Designing a nanobody against NrdI

The target is NrdI, the class Ib ribonucleoside-diphosphate reductase assembly flavoprotein from Bacillota.

Target sequence: MIKRRDENMLVVFYSETGNVATFVEKTGLETFEVVTGDETIDQPFVVVTPTTGDGEAPYELTLFLDEHKDYIRGVAASGDLAWGDSYGAAARVIAEEYDVPVIHVFELEGTDEDVTTFVDAVKAL

Starting nanobody, numbered sequentially along the chain: QVQLQESGGGLVQAGGSLRLSCAASGSISSVFILTWYRQAPGKQREWVATMISGGPKYYASSVEGRFTLSRDNAKNTVYLQMNSLKPEDTAVYYCNLVTEGENYWGQGTQVTVSS

Structure prediction before any mutation:
Amino acid sequence: MIKRRDENMLVVFYSETGNVATFVEKTGLETFEVVTGDETIDQPFVVVTPTTGDGEAPYELTLFLDEHKDYIRGVAASGDLAWGDSYGAAARVIAEEYDVPVIHVFELEGTDEDVTTFVDAVKAL
Amino acid sequence: QVQLQESGGGLVQAGGSLRLSCAASGSISSVFILTWYRQAPGKQREWVATMISGGPKYYASSVEGRFTLSRDNAKNTVYLQMNSLKPEDTAVYYCNLVTEGENYWGQGTQVTVSS
């Protein structure tokens, strides 16, 4: 039986400045935007988050994730290299809180290579 | 079918080093995610480190700078080098491999760090 990929992994994201929104659009995968945090879904997903100035994930996203713990399969984060040790730190925060792997960290809206690397990691899932 | 075998655990004094191995049997796709988790008695399982095929490696903040992932492709083995070990690193360490939508776990290897 050849494994069918009829159901692509859903990419859940939150975007503050548009960087994450631009990145996930480039993936060509099905996406779902968290806006308020009270949205619901009923399928597995990877999450892509910006990193706030304090190195944390956005509050609205954390509200959403707390209600969907069993669906989270991995996390990627956008960051800014100028933050040094806080670069993409929201990914580690989520990985540690929900026991899921960090699968990618990229700067700003990401390069074409970032997109390819992220999509390849998602395909393993 | 892939089977994972962790090894390299043991008893070590604080400040010491251990190298854990996660050896995979069988054919593994060139696309995979390999993750080390750990679980101390009475605590929830904790993410430690992830290696993505193609090279990226990510570490939990509690271990970054002390733990290093590496891979020997010829042996189908991923290593976790653990330096500057602390009593709080004491746990059973589990290797997890995700590839082609399949999820594989090893049995775990005990690491005990005495002060």

None of these binders has been made or assayed, so every structure and binding effect is a prediction.

1. Problem: What does V98W, in the binder's CDR3, do to the starting design? Solution: It is predicted to improve binding and becomes the reference, the best design so far. Valine touches only target L125, while the broad tryptophan ring also reaches target R73. Binder V31 gains contact with target K123. These additions may contribute, though they do not establish the cause.

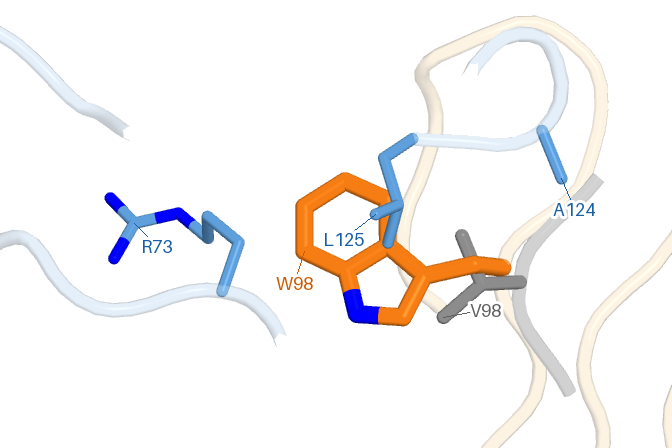
V98W beside target R73, A124 and L125, with the old side chain gray, the new one orange and target residues blue. Dashes in these pictures mark polar contacts in a single prediction; the description keeps to bonds found in a majority of the models.

2. Problem: How does Y58F, in CDR2, compare with the reference? Solution: It comes out behind in the prediction. Phenylalanine lacks the hydroxyl but covers the same target stretch, V102 through V105. Nearby, binder T50 loses target P101, and binder A60 and S61 lose contacts with target E96. New contacts form elsewhere, but the hydroxyl may help seat this face of the nanobody.

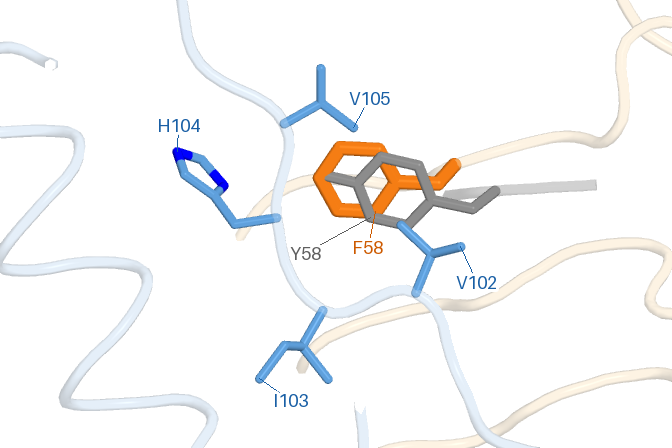
Y58F with target V102, I103, H104 and V105.

3. Problem: What happens with Y58L at the same position? Solution: The predicted loss is large. Leucine keeps target V102 and I103 but no longer reaches H104 or V105, and binder W47, T50 and A60 each lose a contact. In this pose, a shorter, branched side chain seems a poor substitute for a flat ring lying along the target's strand.

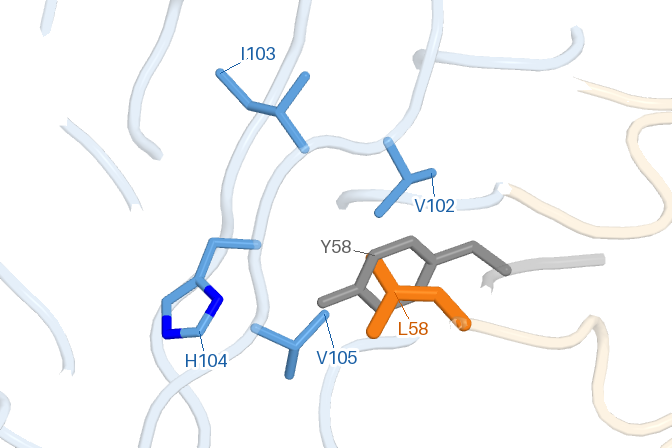
Y58L with target V102 through V105.

4. Problem: Does E100Q, in CDR3, alter predicted binding? Solution: It is expected to reduce affinity. Glutamate only grazes target K123 and A124, whereas glutamine forms a backbone-to-backbone hydrogen bond with A124. The edit removes a negative charge near a lysine, but the contacts do not explain the loss.

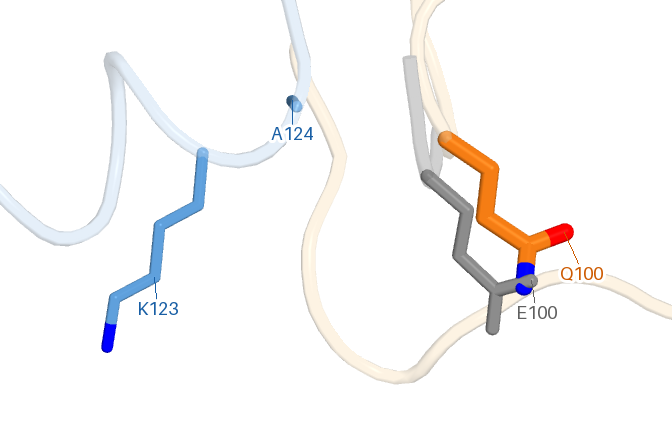
E100Q near target K123 and A124.

5. Problem: What follows from Y58R in CDR2? Solution: It is predicted to impair binding severely. Tyrosine rests on target V102 through V105, but the arginine variant cannot be placed on the target reliably. A flexible, charged side chain probably suits this largely nonpolar stretch poorly.

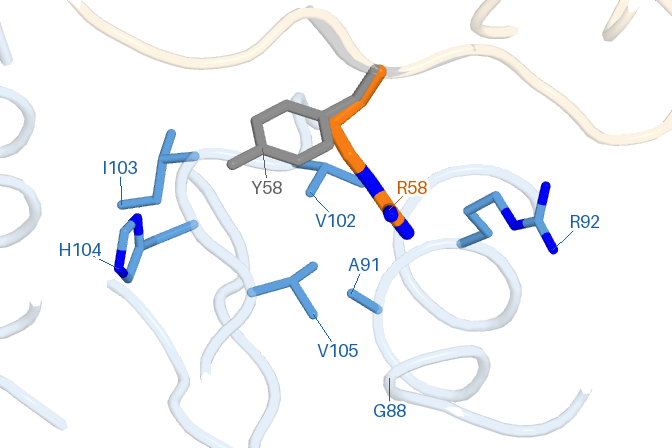
Y58R laid onto the earlier design's pose, near target R92 and V102 through V105.

6. Problem: How does W98E, in CDR3, fare? Solution: It falls far behind in the prediction. Tryptophan's contacts with target R73 and L125 give way to no dependable binding arrangement. Glutamate might pair with an arginine, but a negative charge may be costly beside L125, which is hydrophobic and ends the target chain.

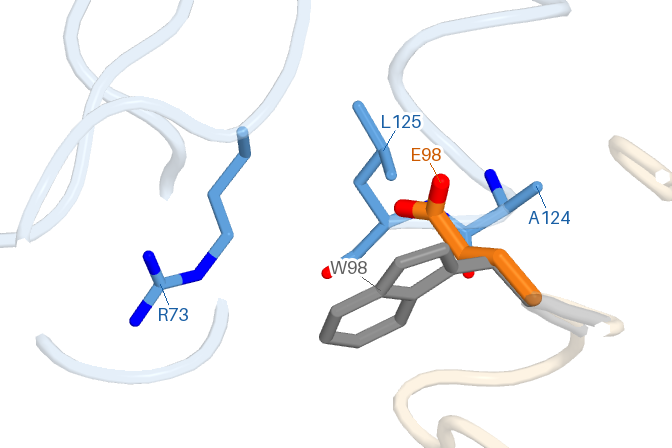
W98E laid onto the earlier design's pose, beside target R73, A124 and L125.

7. Problem: What is the effect of I33V+I52V, in CDR1 and CDR2? Solution: The pair is expected to enhance affinity and becomes the reference. Each side chain loses one carbon. Position 33 keeps target P101, A121 and L125 and trades A124 for I103, while position 52 keeps target I103 and adds A121. Binder V31 shifts from target K123 to D120, and binder W47 gains target V100. The smaller residues may nest better on this nonpolar patch, but this step cannot credit either alone.

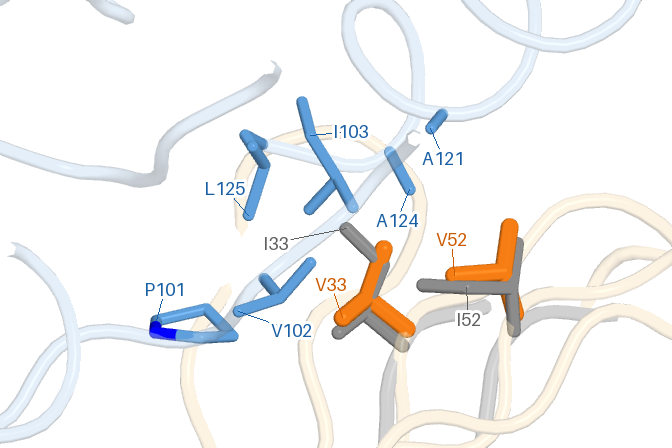
I33V+I52V with target P101, I103, A121, A124 and L125.

8. Problem: What does E100Q do in this reference? Solution: Predicted binding is about the same, and the reference stays. Glutamate brushes target R5, K123 and A124, and glutamine brushes only the last two. Set against step 4, this suggests that a peripheral edit's effect can depend on the surrounding design.

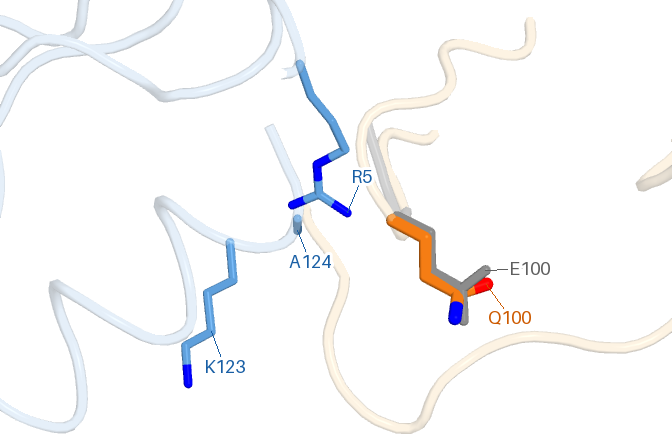
E100Q near target R5, K123 and A124.

9. Problem: How does T35E, in CDR1, change the prediction? Solution: It brings a predicted loss. Threonine scarcely meets target P101, while the longer glutamate presses against it. Despite some new contacts elsewhere, binder V33 loses target I103 and A121. A carboxylate against a nonpolar proline may disturb the neighboring packing.

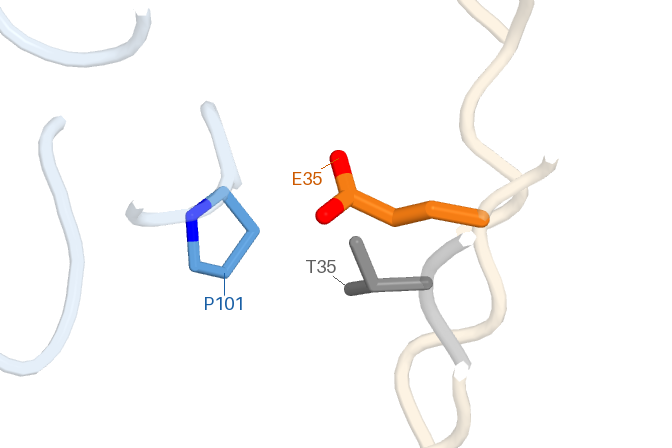
T35E beside target P101.

10. Problem: What comes of E102Y in CDR3? Solution: Expected affinity is essentially unchanged, so the edit is not kept. Glutamate lightly touches target K3 and A124. Tyrosine lies against target M1 and K3, while binder V31 loses target A124. Extra contact with the target's N-terminus appears to offer no net benefit here.

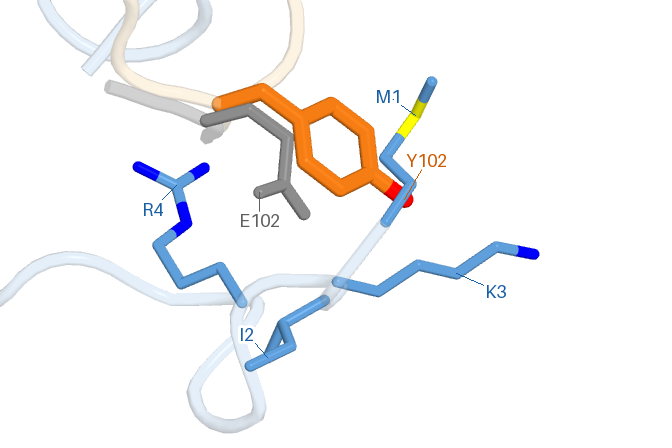
E102Y beside target M1, I2, K3 and R4.

11. Problem: How does Y58P+G101I, in CDR2 and CDR3, compare? Solution: It comes out level in the prediction and is not adopted. The pose, however, changes. In the reference, binder Y58 covers target V102 through V105 and hydrogen-bonds to the V105 backbone. Proline instead meets target I103, H104 and T117. Binder G101 has a backbone hydrogen bond with target A124, but isoleucine finds no lasting contact. With two edits and a new pose, this does not show that either is harmless in the original arrangement.

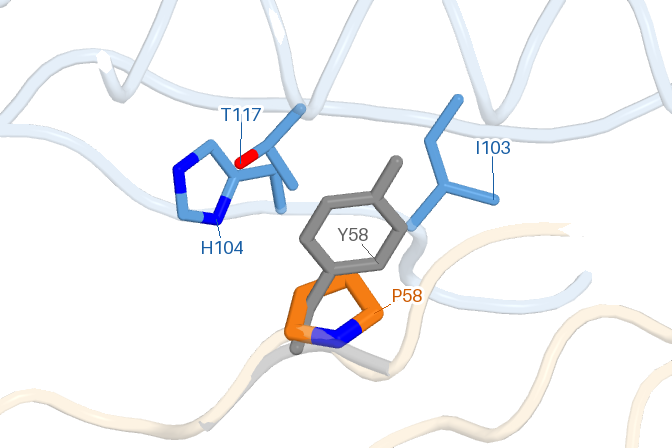
Y58P with target I103, H104 and T117, the old binder laid onto the new pose.

12. Problem: What happens when W98V restores the starting residue in CDR3? Solution: It is predicted to impair binding. Valine keeps target L125 but gives up R73, although binder E100 gains a backbone hydrogen bond with target A124. As in step 1, the prediction prefers tryptophan to valine.

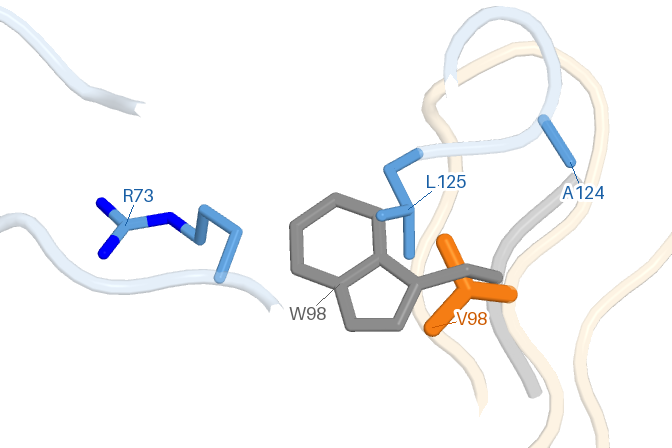
W98V with target R73, A124 and L125.

13. Problem: What does reversing the CDR1 edit with V33I do? Solution: It makes little predicted difference, and valine stays. Isoleucine retains target P101, I103, A121 and L125 and adds A124, while binder V31 and W47 lose target D120 and V100, respectively. Since binder V52 is still present, I52V probably supplies most of the gain in step 7.

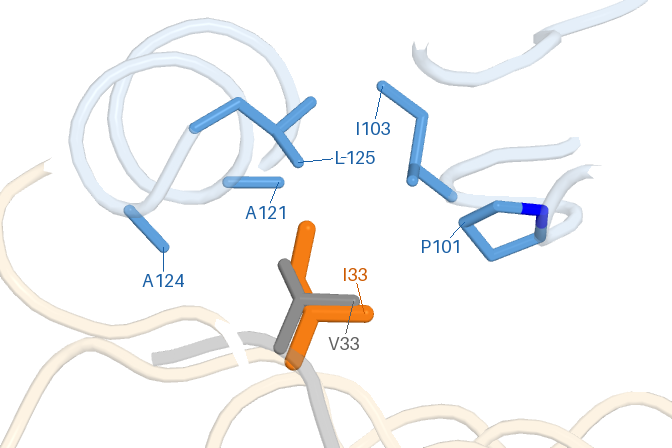
V33I with target P101, I103, A121, A124 and L125.

14. Problem: How does V33A fare at that position? Solution: It is expected to reduce affinity sharply. Valine sits among target P101, I103, A121 and L125, whereas alanine only skims P101 and A124. Binder W47 also loses target V100 and P101. A lone methyl group is probably too small for a patch that valine or isoleucine can fill.

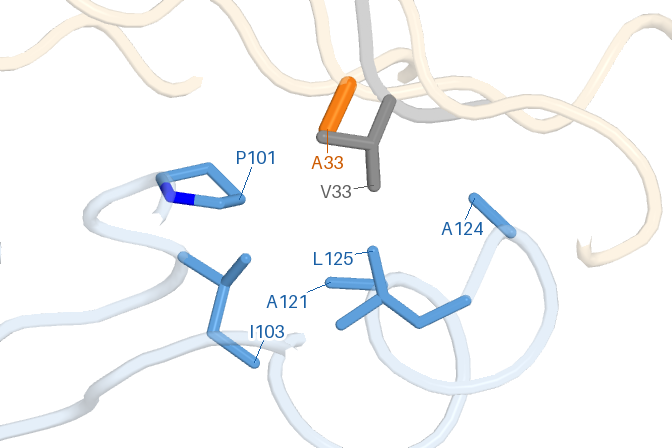
V33A with target P101, I103, A121, A124 and L125.

15. Problem: What is the result of W98S in CDR3? Solution: It comes out ahead in the prediction and becomes the reference. Serine keeps target L125 and lets go of R73. New backbone hydrogen bonds link binder Y59 to target R92 and binder G101 to target K123, while binder V31 and V33 lose some packing. Serine may let the loop settle differently. Because it outranks tryptophan, which outranks valine, neither size nor the R73 contact alone explains this position.

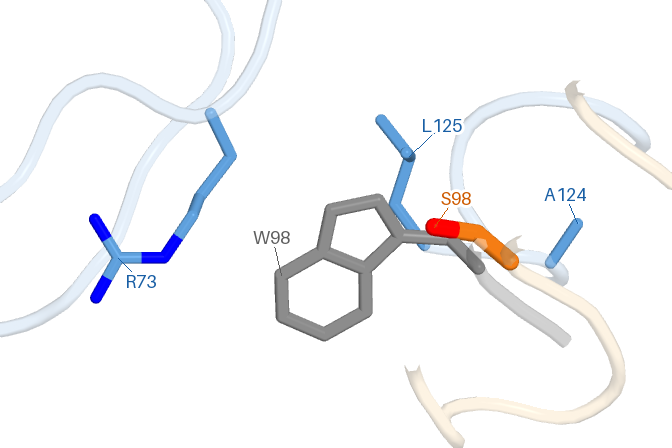
W98S with target R73, A124 and L125.

16. Problem: What does G101R, in CDR3, do? Solution: It causes a large predicted loss. Glycine makes backbone hydrogen bonds with target K123 and A124, but the arginine variant has no reliable pose. In the reference arrangement, a long, positive side chain may crowd this close approach or be repelled by target R4, R5 and K123.

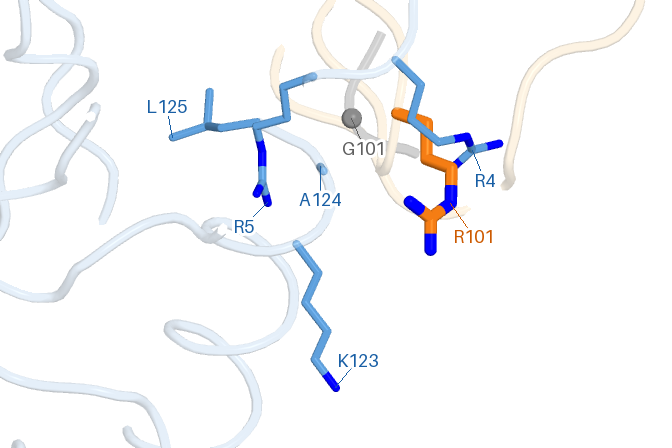
G101R laid onto the earlier design's pose, near target R4, R5, K123, A124 and L125.

17. Problem: How does F32L, in CDR1, affect the design? Solution: Predicted binding holds steady, and the reference is retained. Both phenylalanine and leucine make only glancing contact with target A124, so the ring seems to contribute little to the interface.

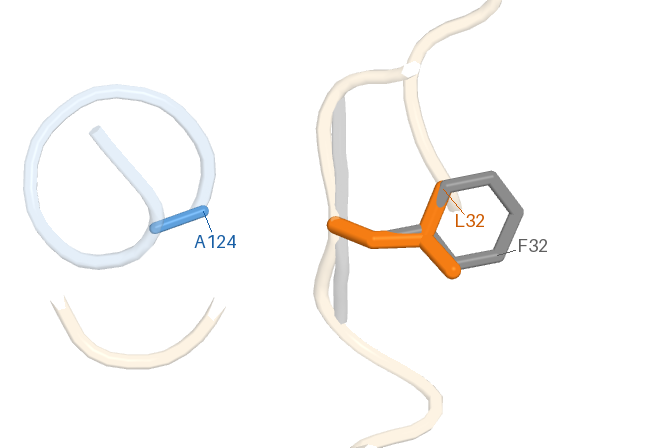
F32L near target A124.

The best design overall comes from step 15. It carries I33V+I52V+V98S relative to the start, with a large predicted gain and a confidently modelled interface.

Final sequence: QVQLQESGGGLVQAGGSLRLSCAASGSISSVFVLTWYRQAPGKQREWVATMVSGGPKYYASSVEGRFTLSRDNAKNTVYLQMNSLKPEDTAVYYCNLSTEGENYWGQGTQVTVSS

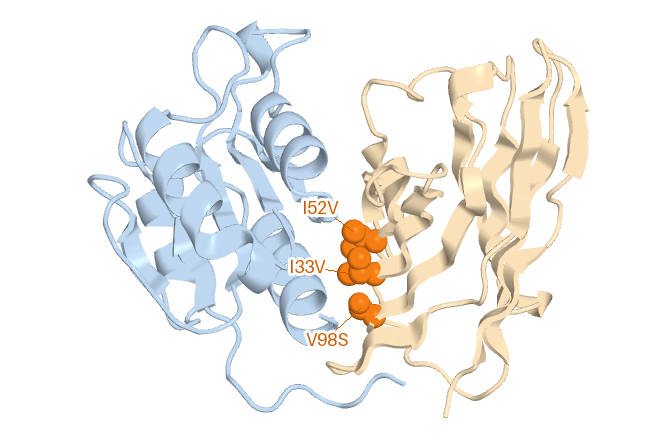
The final complex, with the target pale blue, the binder pale orange and the side chains that differ from the start as orange spheres.

What does this target want from a binder? The predictions favor nonpolar packing from target P101 through V105 and on A121 and L125. In this pose, binder position 58 does best as tyrosine, with its ring along the strand and a hydrogen bond to the target V105 backbone. Position 33 suits valine or isoleucine, and valine appears preferable at 52. In CDR3, serine is the best residue tried at 98, and binder T99 and G101 make backbone hydrogen bonds with the end of the target's last helix.

The framework also carries the modelled interface, though these positions are never edited. Binder W47 spreads over target A95, E96 and D99 through V102, binder S61 hydrogen-bonds to target E96, and binder E64 forms a salt bridge with target R92.

The predictions disfavor glutamate at binder 35 or 98, arginine at 58 or 101, phenylalanine or leucine at 58, and alanine at 33. The edits tried at the peripheral positions 32, 100 and 102 bring no predicted gain.